# A nanobody against a bacterial RidA family protein

The target is a RidA family protein from bacteria.

Target sequence: MALSKKRKPARRKSARQEISVPGLNPPISHYTDAVRFGNLLFLSGLAPLDAKGRLVGGSDPAKQTLKIFRNMKRILDAAGVGFGDVLKVTVYLTHIADRPKINPVRQAFFGKSRPASTLVEVSNLVIPGMRVEIEAVVGLPD

Starting nanobody (VHH), numbered sequentially along the chain: QVQLQESGGGLVQPGGSLRLSCAASGTTVSDVDMGWYRQAPGKERELVASIFTSGFRDYAESVEGRFTISRDNVKNTLYLQMNSLKPEDTAMYYCRDDYSMSWGQGTQVTVSS

All structures and outcomes described here are model predictions, and none comes from an experiment.

## The CDR2 loop

The first mutant, p.Phe56Leu, is far inferior by the score to the starting nanobody, which remains the template, the design in which each mutation is made. The binder's Phe56, in CDR2, rests against Leu66, Ala108 and Phe109, a hydrophobic patch on the target's helices. With leucine there, the model cannot place the nanobody reliably. Leucine is also nonpolar, but it is smaller and branched, and probably covers the patch less well than a flat ring.

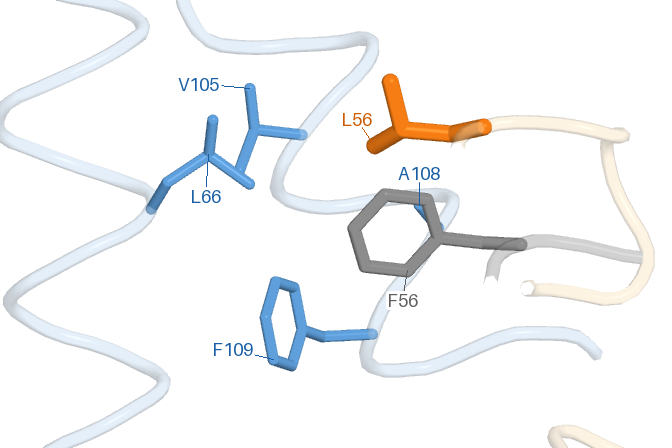
The p.Phe56Leu site, with the old side chain in gray, the new one in orange and target Leu66, Val105, Ala108 and Phe109 in blue. Each close-up shows one of several predicted models, with close polar atoms joined by dashes; some don't hold up in repeat predictions, and the text doesn't count them.

With p.Ser54Asn, the score shows a greatly inferior design. Ser54 of the binder's CDR2 touches target Ala108 and forms a hydrogen bond to its backbone, whereas the mutant has no dependable binding mode. Asparagine can donate hydrogen bonds too, but its amide is bulkier and reaches farther than a serine hydroxyl, which may suit such a close approach poorly.

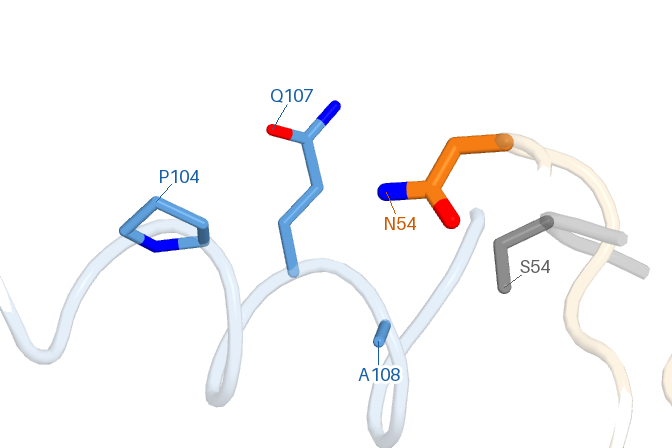
The p.Ser54Asn mutation beside target Pro104, Gln107 and Ala108.

Removing a side chain through p.Phe52Gly gives a mutant far inferior to the template by the score. The binder's Phe52, also in CDR2, lies against target Phe83 and Phe109 in an aromatic cluster. Glycine offers these rings almost no surface and may loosen the loop as well, and the predicted docking becomes uncertain.

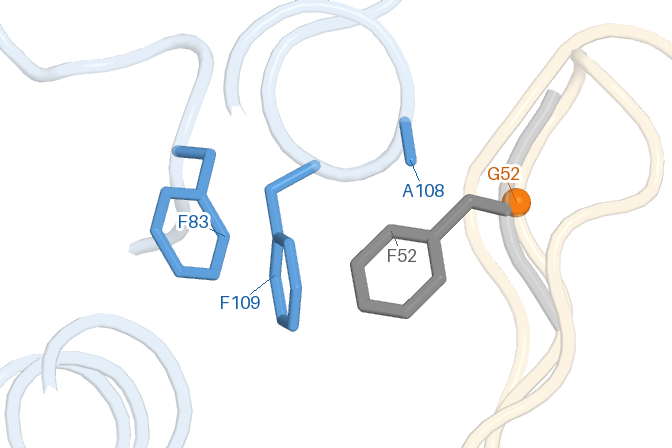
The p.Phe52Gly mutant laid onto the template's pose, with target Phe83, Ala108 and Phe109.

At the same position, p.Phe52Arg is also much inferior by the score. No trustworthy complex emerges to show what replaces the contacts with target Phe83 and Phe109. Arginine can stack on aromatic rings, but it is flexible and costly to strip of water, so it is plausibly a poor substitute for a ring in this hydrophobic setting.

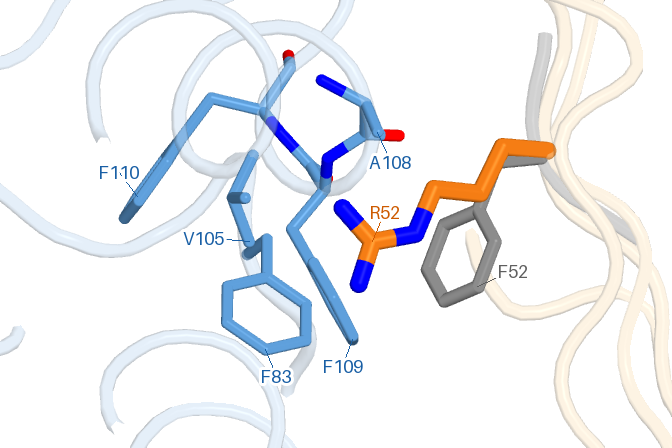
The p.Phe52Arg mutant overlaid on the template's pose, with target Phe83, Val105, Ala108, Phe109 and Phe110.

By the score, p.Phe56Tyr is inferior by a wide margin. The ring that meets target Leu66, Ala108 and Phe109 gains only a hydroxyl, yet the model loses confidence in the complex. The hydroxyl may crowd the patch or become buried without a partner. Together with the leucine mutant, this suggests that both shape and nonpolar character matter at position 56. The template is still the starting nanobody.

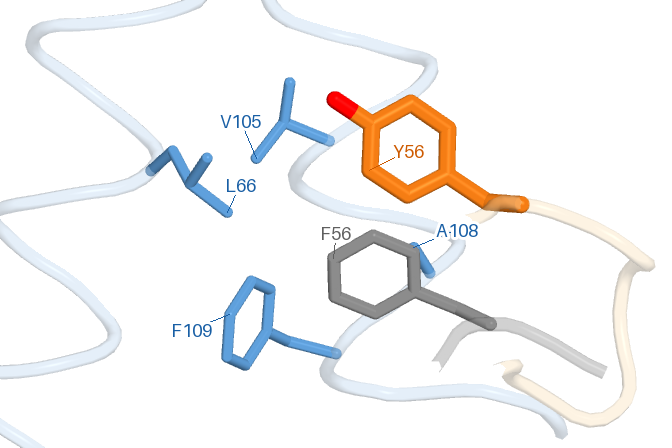
The p.Phe56Tyr mutation among target Leu66, Val105, Ala108 and Phe109.

## Aspartates of the three CDRs

In CDR1, p.Asp33Met yields a markedly inferior mutant by the score. The binder's Asp33 only grazes target Phe109, and with methionine the nanobody's position is left in doubt. So faint a contact does not explain so large a loss. The aspartate might support the neighboring loops, or the longer methionine might not fit.

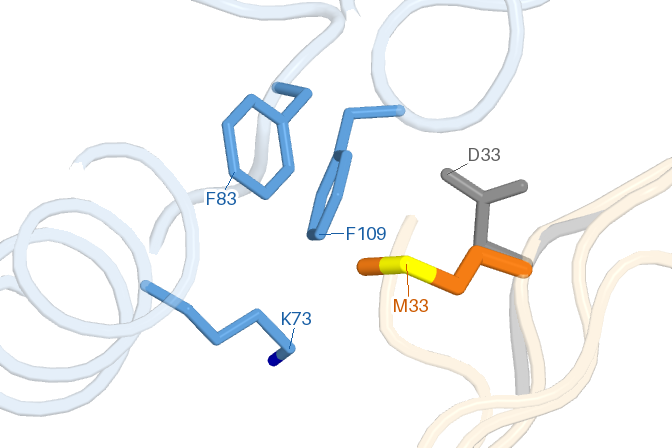
The p.Asp33Met mutant superposed on the template's pose, with target Lys73, Phe83 and Phe109.

The score rates p.Asp98Asn as far inferior to the template. Asp98, in the binder's CDR3, forms a salt bridge with Lys73 on a target helix, and the mutant cannot be docked with assurance. Asparagine keeps nearly the same size and shape while giving up the negative charge, so the charge is probably what this site needs.

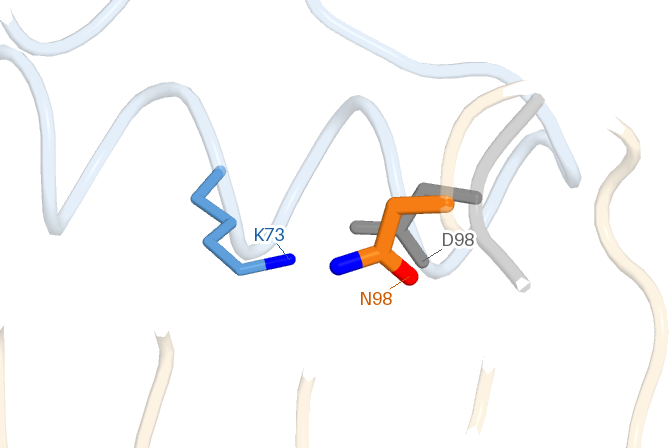
The p.Asp98Asn mutation opposite target Lys73.

Back in CDR2, p.Asp58Trp proves heavily inferior by the score. The binder's Asp58 lies against target Arg70 and forms a salt bridge with it. Tryptophan could in principle stack on an arginine, but no credible arrangement is predicted. The lost ion pair is a likely cause, perhaps compounded by bulk. None of these aspartate replacements is carried forward.

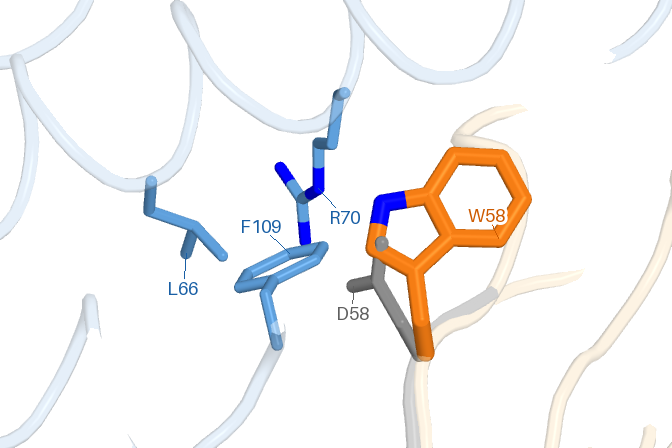
The p.Asp58Trp mutant placed on the template's pose, with target Leu66, Arg70 and Phe109.

## CDR3 and position 58

The CDR3 mutant p.Tyr99Ser is superior by the score and becomes the template. Neither the binder's original tyrosine nor the new serine keeps any lasting contact with the target, so the contacts do not account for the gain. One possibility is that a smaller residue helps the loop present its neighbor Asp98 to target Lys73.

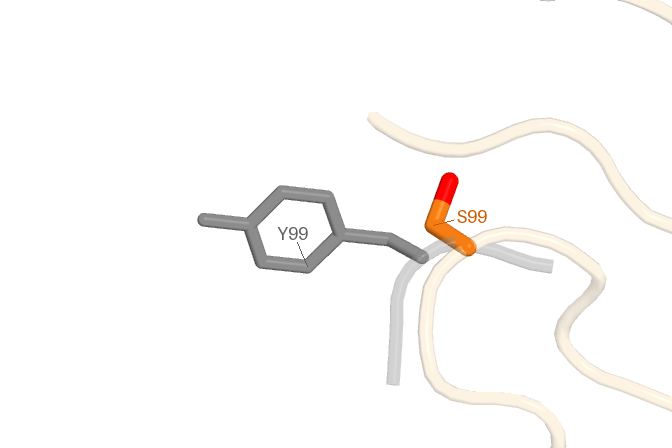
The p.Tyr99Ser mutation, with no target residue near enough to be drawn.

Made in the Ser99 template, p.Asp58Val is far inferior by the score. Valine is close to aspartate in size but has no charge with which to pair with target Arg70, and the modelled complex becomes unreliable. This suggests that the bulk of tryptophan was not the only problem at this position.

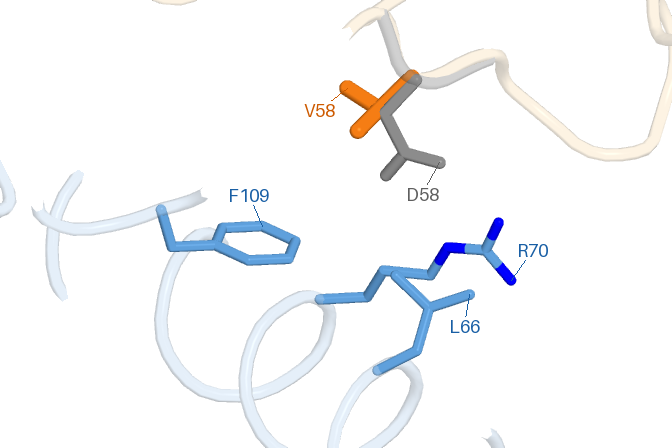
The p.Asp58Val mutant laid onto the template's pose, with target Leu66, Arg70 and Phe109.

When p.Asp58Trp is repeated in this template, the score again finds it greatly inferior. The indole takes the place of the carboxylate that paired with target Arg70, and the binding mode is once more unresolved. Whatever Ser99 contributes, it does not make up for this mutation.

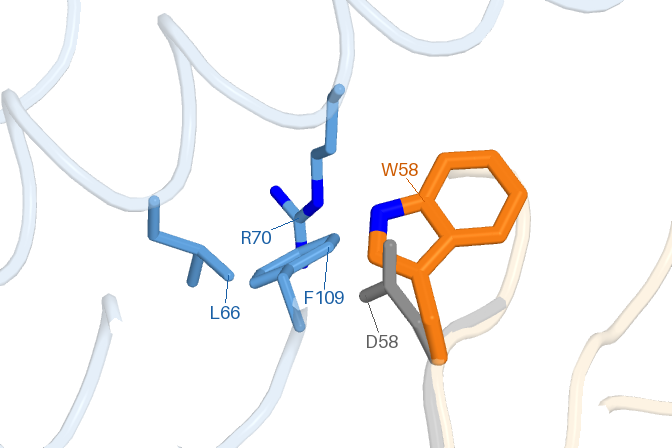
The p.Asp58Trp mutation in the Ser99 design, overlaid on the template's pose with target Leu66, Arg70 and Phe109.

With p.Arg96Lys in CDR3, the design is superior by the score, and the template now carries both Lys96 and Ser99. Like the arginine before it, the binder's Lys96 forms a salt bridge with target Asp77 while sitting near the positive charge of target Lys73. The one new feature is that binder Asp98 comes close to target Asp77, a pairing of negative charges that would not be expected to help. The contacts therefore give no clear reason for the gain, although lysine's compact charged tip may fit this cluster of charges more easily.

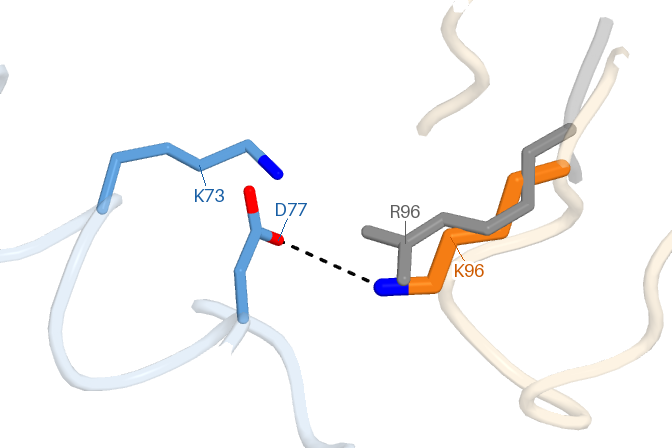
The p.Arg96Lys mutation beside target Lys73 and Asp77.

The mutant p.Asp58Asn comes out far inferior by the score. An amide could still accept a hydrogen bond from target Arg70, but it cannot form the aspartate's salt bridge, and the model finds no convincing placement. Because the shape hardly changes, this is the most direct sign that binder position 58 needs its charge.

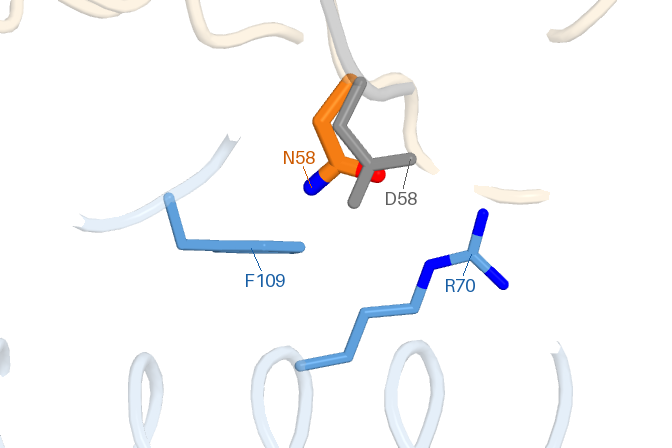
The p.Asp58Asn mutant superposed on the template's pose, with target Arg70 and Phe109.

## CDR2 against the target helices

The score judges p.Phe52Tyr superior, and Tyr52 joins Lys96 and Ser99 in the template. The binder's new ring lies against target Phe83 and Phe109 just as the old one did. No hydrogen bond is identified for the hydroxyl, so the source of the gain is unclear. The site evidently has room for it, in contrast to position 56, where the same mutation was costly.

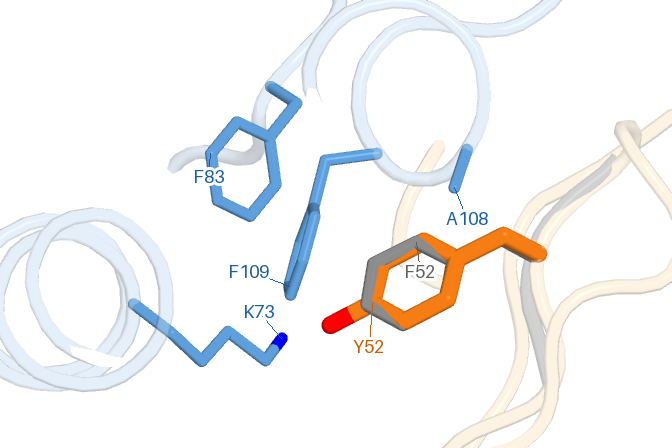
The p.Phe52Tyr mutation among target Lys73, Phe83, Ala108 and Phe109.

For p.Asp58Gly, the result is a much inferior design by the score. Glycine removes both the charge and the surface that the binder's aspartate presents to target Arg70, and the predicted orientation becomes doubtful. A side chain cannot be causing a clash here, which again points to the missing interaction.

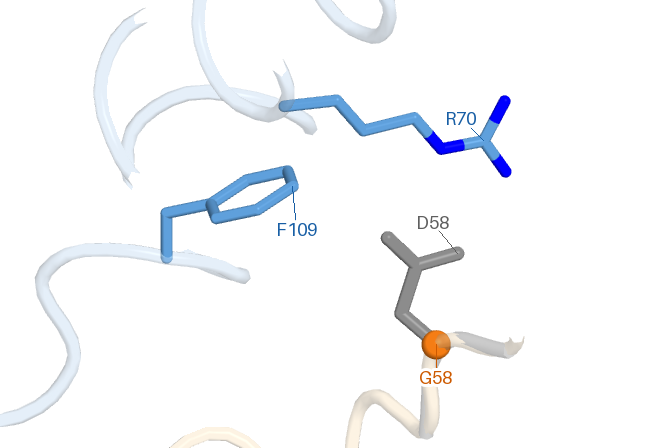
The p.Asp58Gly mutant placed on the template's pose, with target Arg70 and Phe109.

Likewise, p.Asp58Ser is far inferior by the score. Its short, neutral hydroxyl cannot reproduce the salt bridge to target Arg70, and no reliable complex is modelled. Large, small, polar and nonpolar replacements have now all fared badly at position 58, and what they share is the lack of a negative charge.

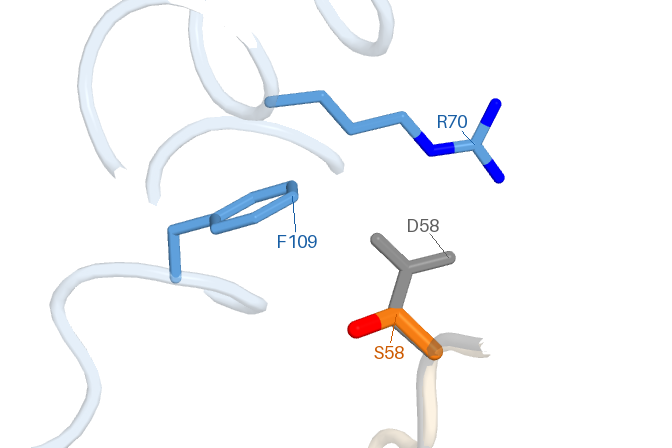
The p.Asp58Ser mutant laid onto the template's pose, with target Arg70 and Phe109.

Enlarging the ring through p.Tyr52Trp makes the mutant far inferior by the score, and the template keeps its tyrosine. Tyr52 sits against target Phe83 and Phe109, whereas with tryptophan the model cannot settle on a binding mode. The fused rings are probably too wide for the space. Taken with the glycine and arginine mutants, this suggests a site fitted to a single six-membered ring.

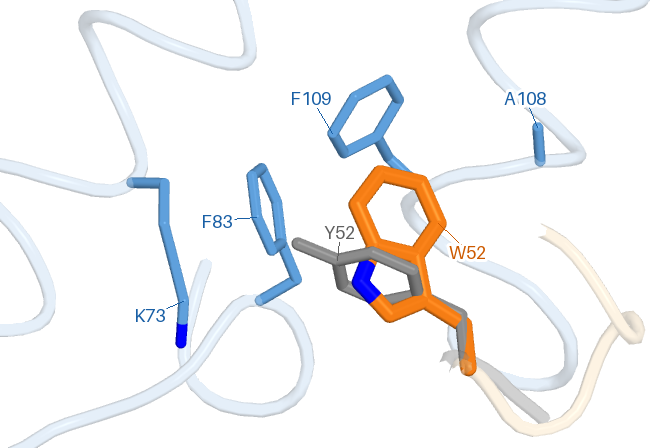
The p.Tyr52Trp mutant overlaid on the template's pose, with target Lys73, Phe83, Ala108 and Phe109.

## The interface as a whole

The best design is p.Phe52Tyr/p.Arg96Lys/p.Tyr99Ser. It is far superior to the starting nanobody by the score, and its interface is predicted with confidence.

Final nanobody sequence: QVQLQESGGGLVQPGGSLRLSCAASGTTVSDVDMGWYRQAPGKERELVASIYTSGFRDYAESVEGRFTISRDNVKNTLYLQMNSLKPEDTAMYYCKDDSSMSWGQGTQVTVSS

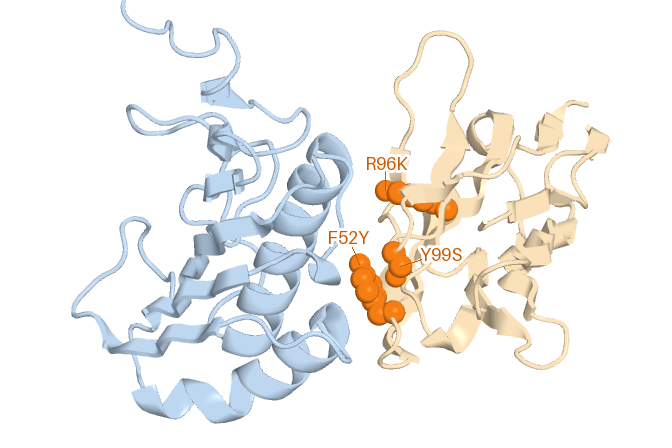
The whole final complex, with the target in pale blue, the binder in pale orange and the side chains that differ from the start as orange spheres.

On the target's hydrophobic patch, the predictions favor two aromatic rings from the binder: tyrosine, or less so phenylalanine, at 52 against Phe83 and Phe109, and phenylalanine at 56 against Leu66, Ala108 and Phe109. Beside them, a small serine at binder position 54 hydrogen-bonds to the backbone of target Ala108.

Along the target's charged helix, they favor complementary charges, with binder Asp58 opposite Arg70, Asp98 opposite Lys73, and lysine in preference to arginine at 96 opposite Asp77. They also favor keeping the binder's Asp33 and placing serine at 99, for reasons the contacts leave open.

Three other binder residues contribute to the modelled interface but were never varied. Framework Tyr37 hydrogen-bonds to target Lys73 and Asp77 and rests against the latter, framework Leu47 touches Lys73, and Met101 in CDR3 covers the target's loop residues Gly80 and Val81.

The predictions argue against neutral residues at binder positions 58 and 98, methionine at 33, asparagine at 54, leucine or tyrosine at 56, and glycine, arginine or tryptophan at 52. Overall, they favor a binder that keeps its salt bridges and matches the hydrophobic patch with rings of closely fitting size.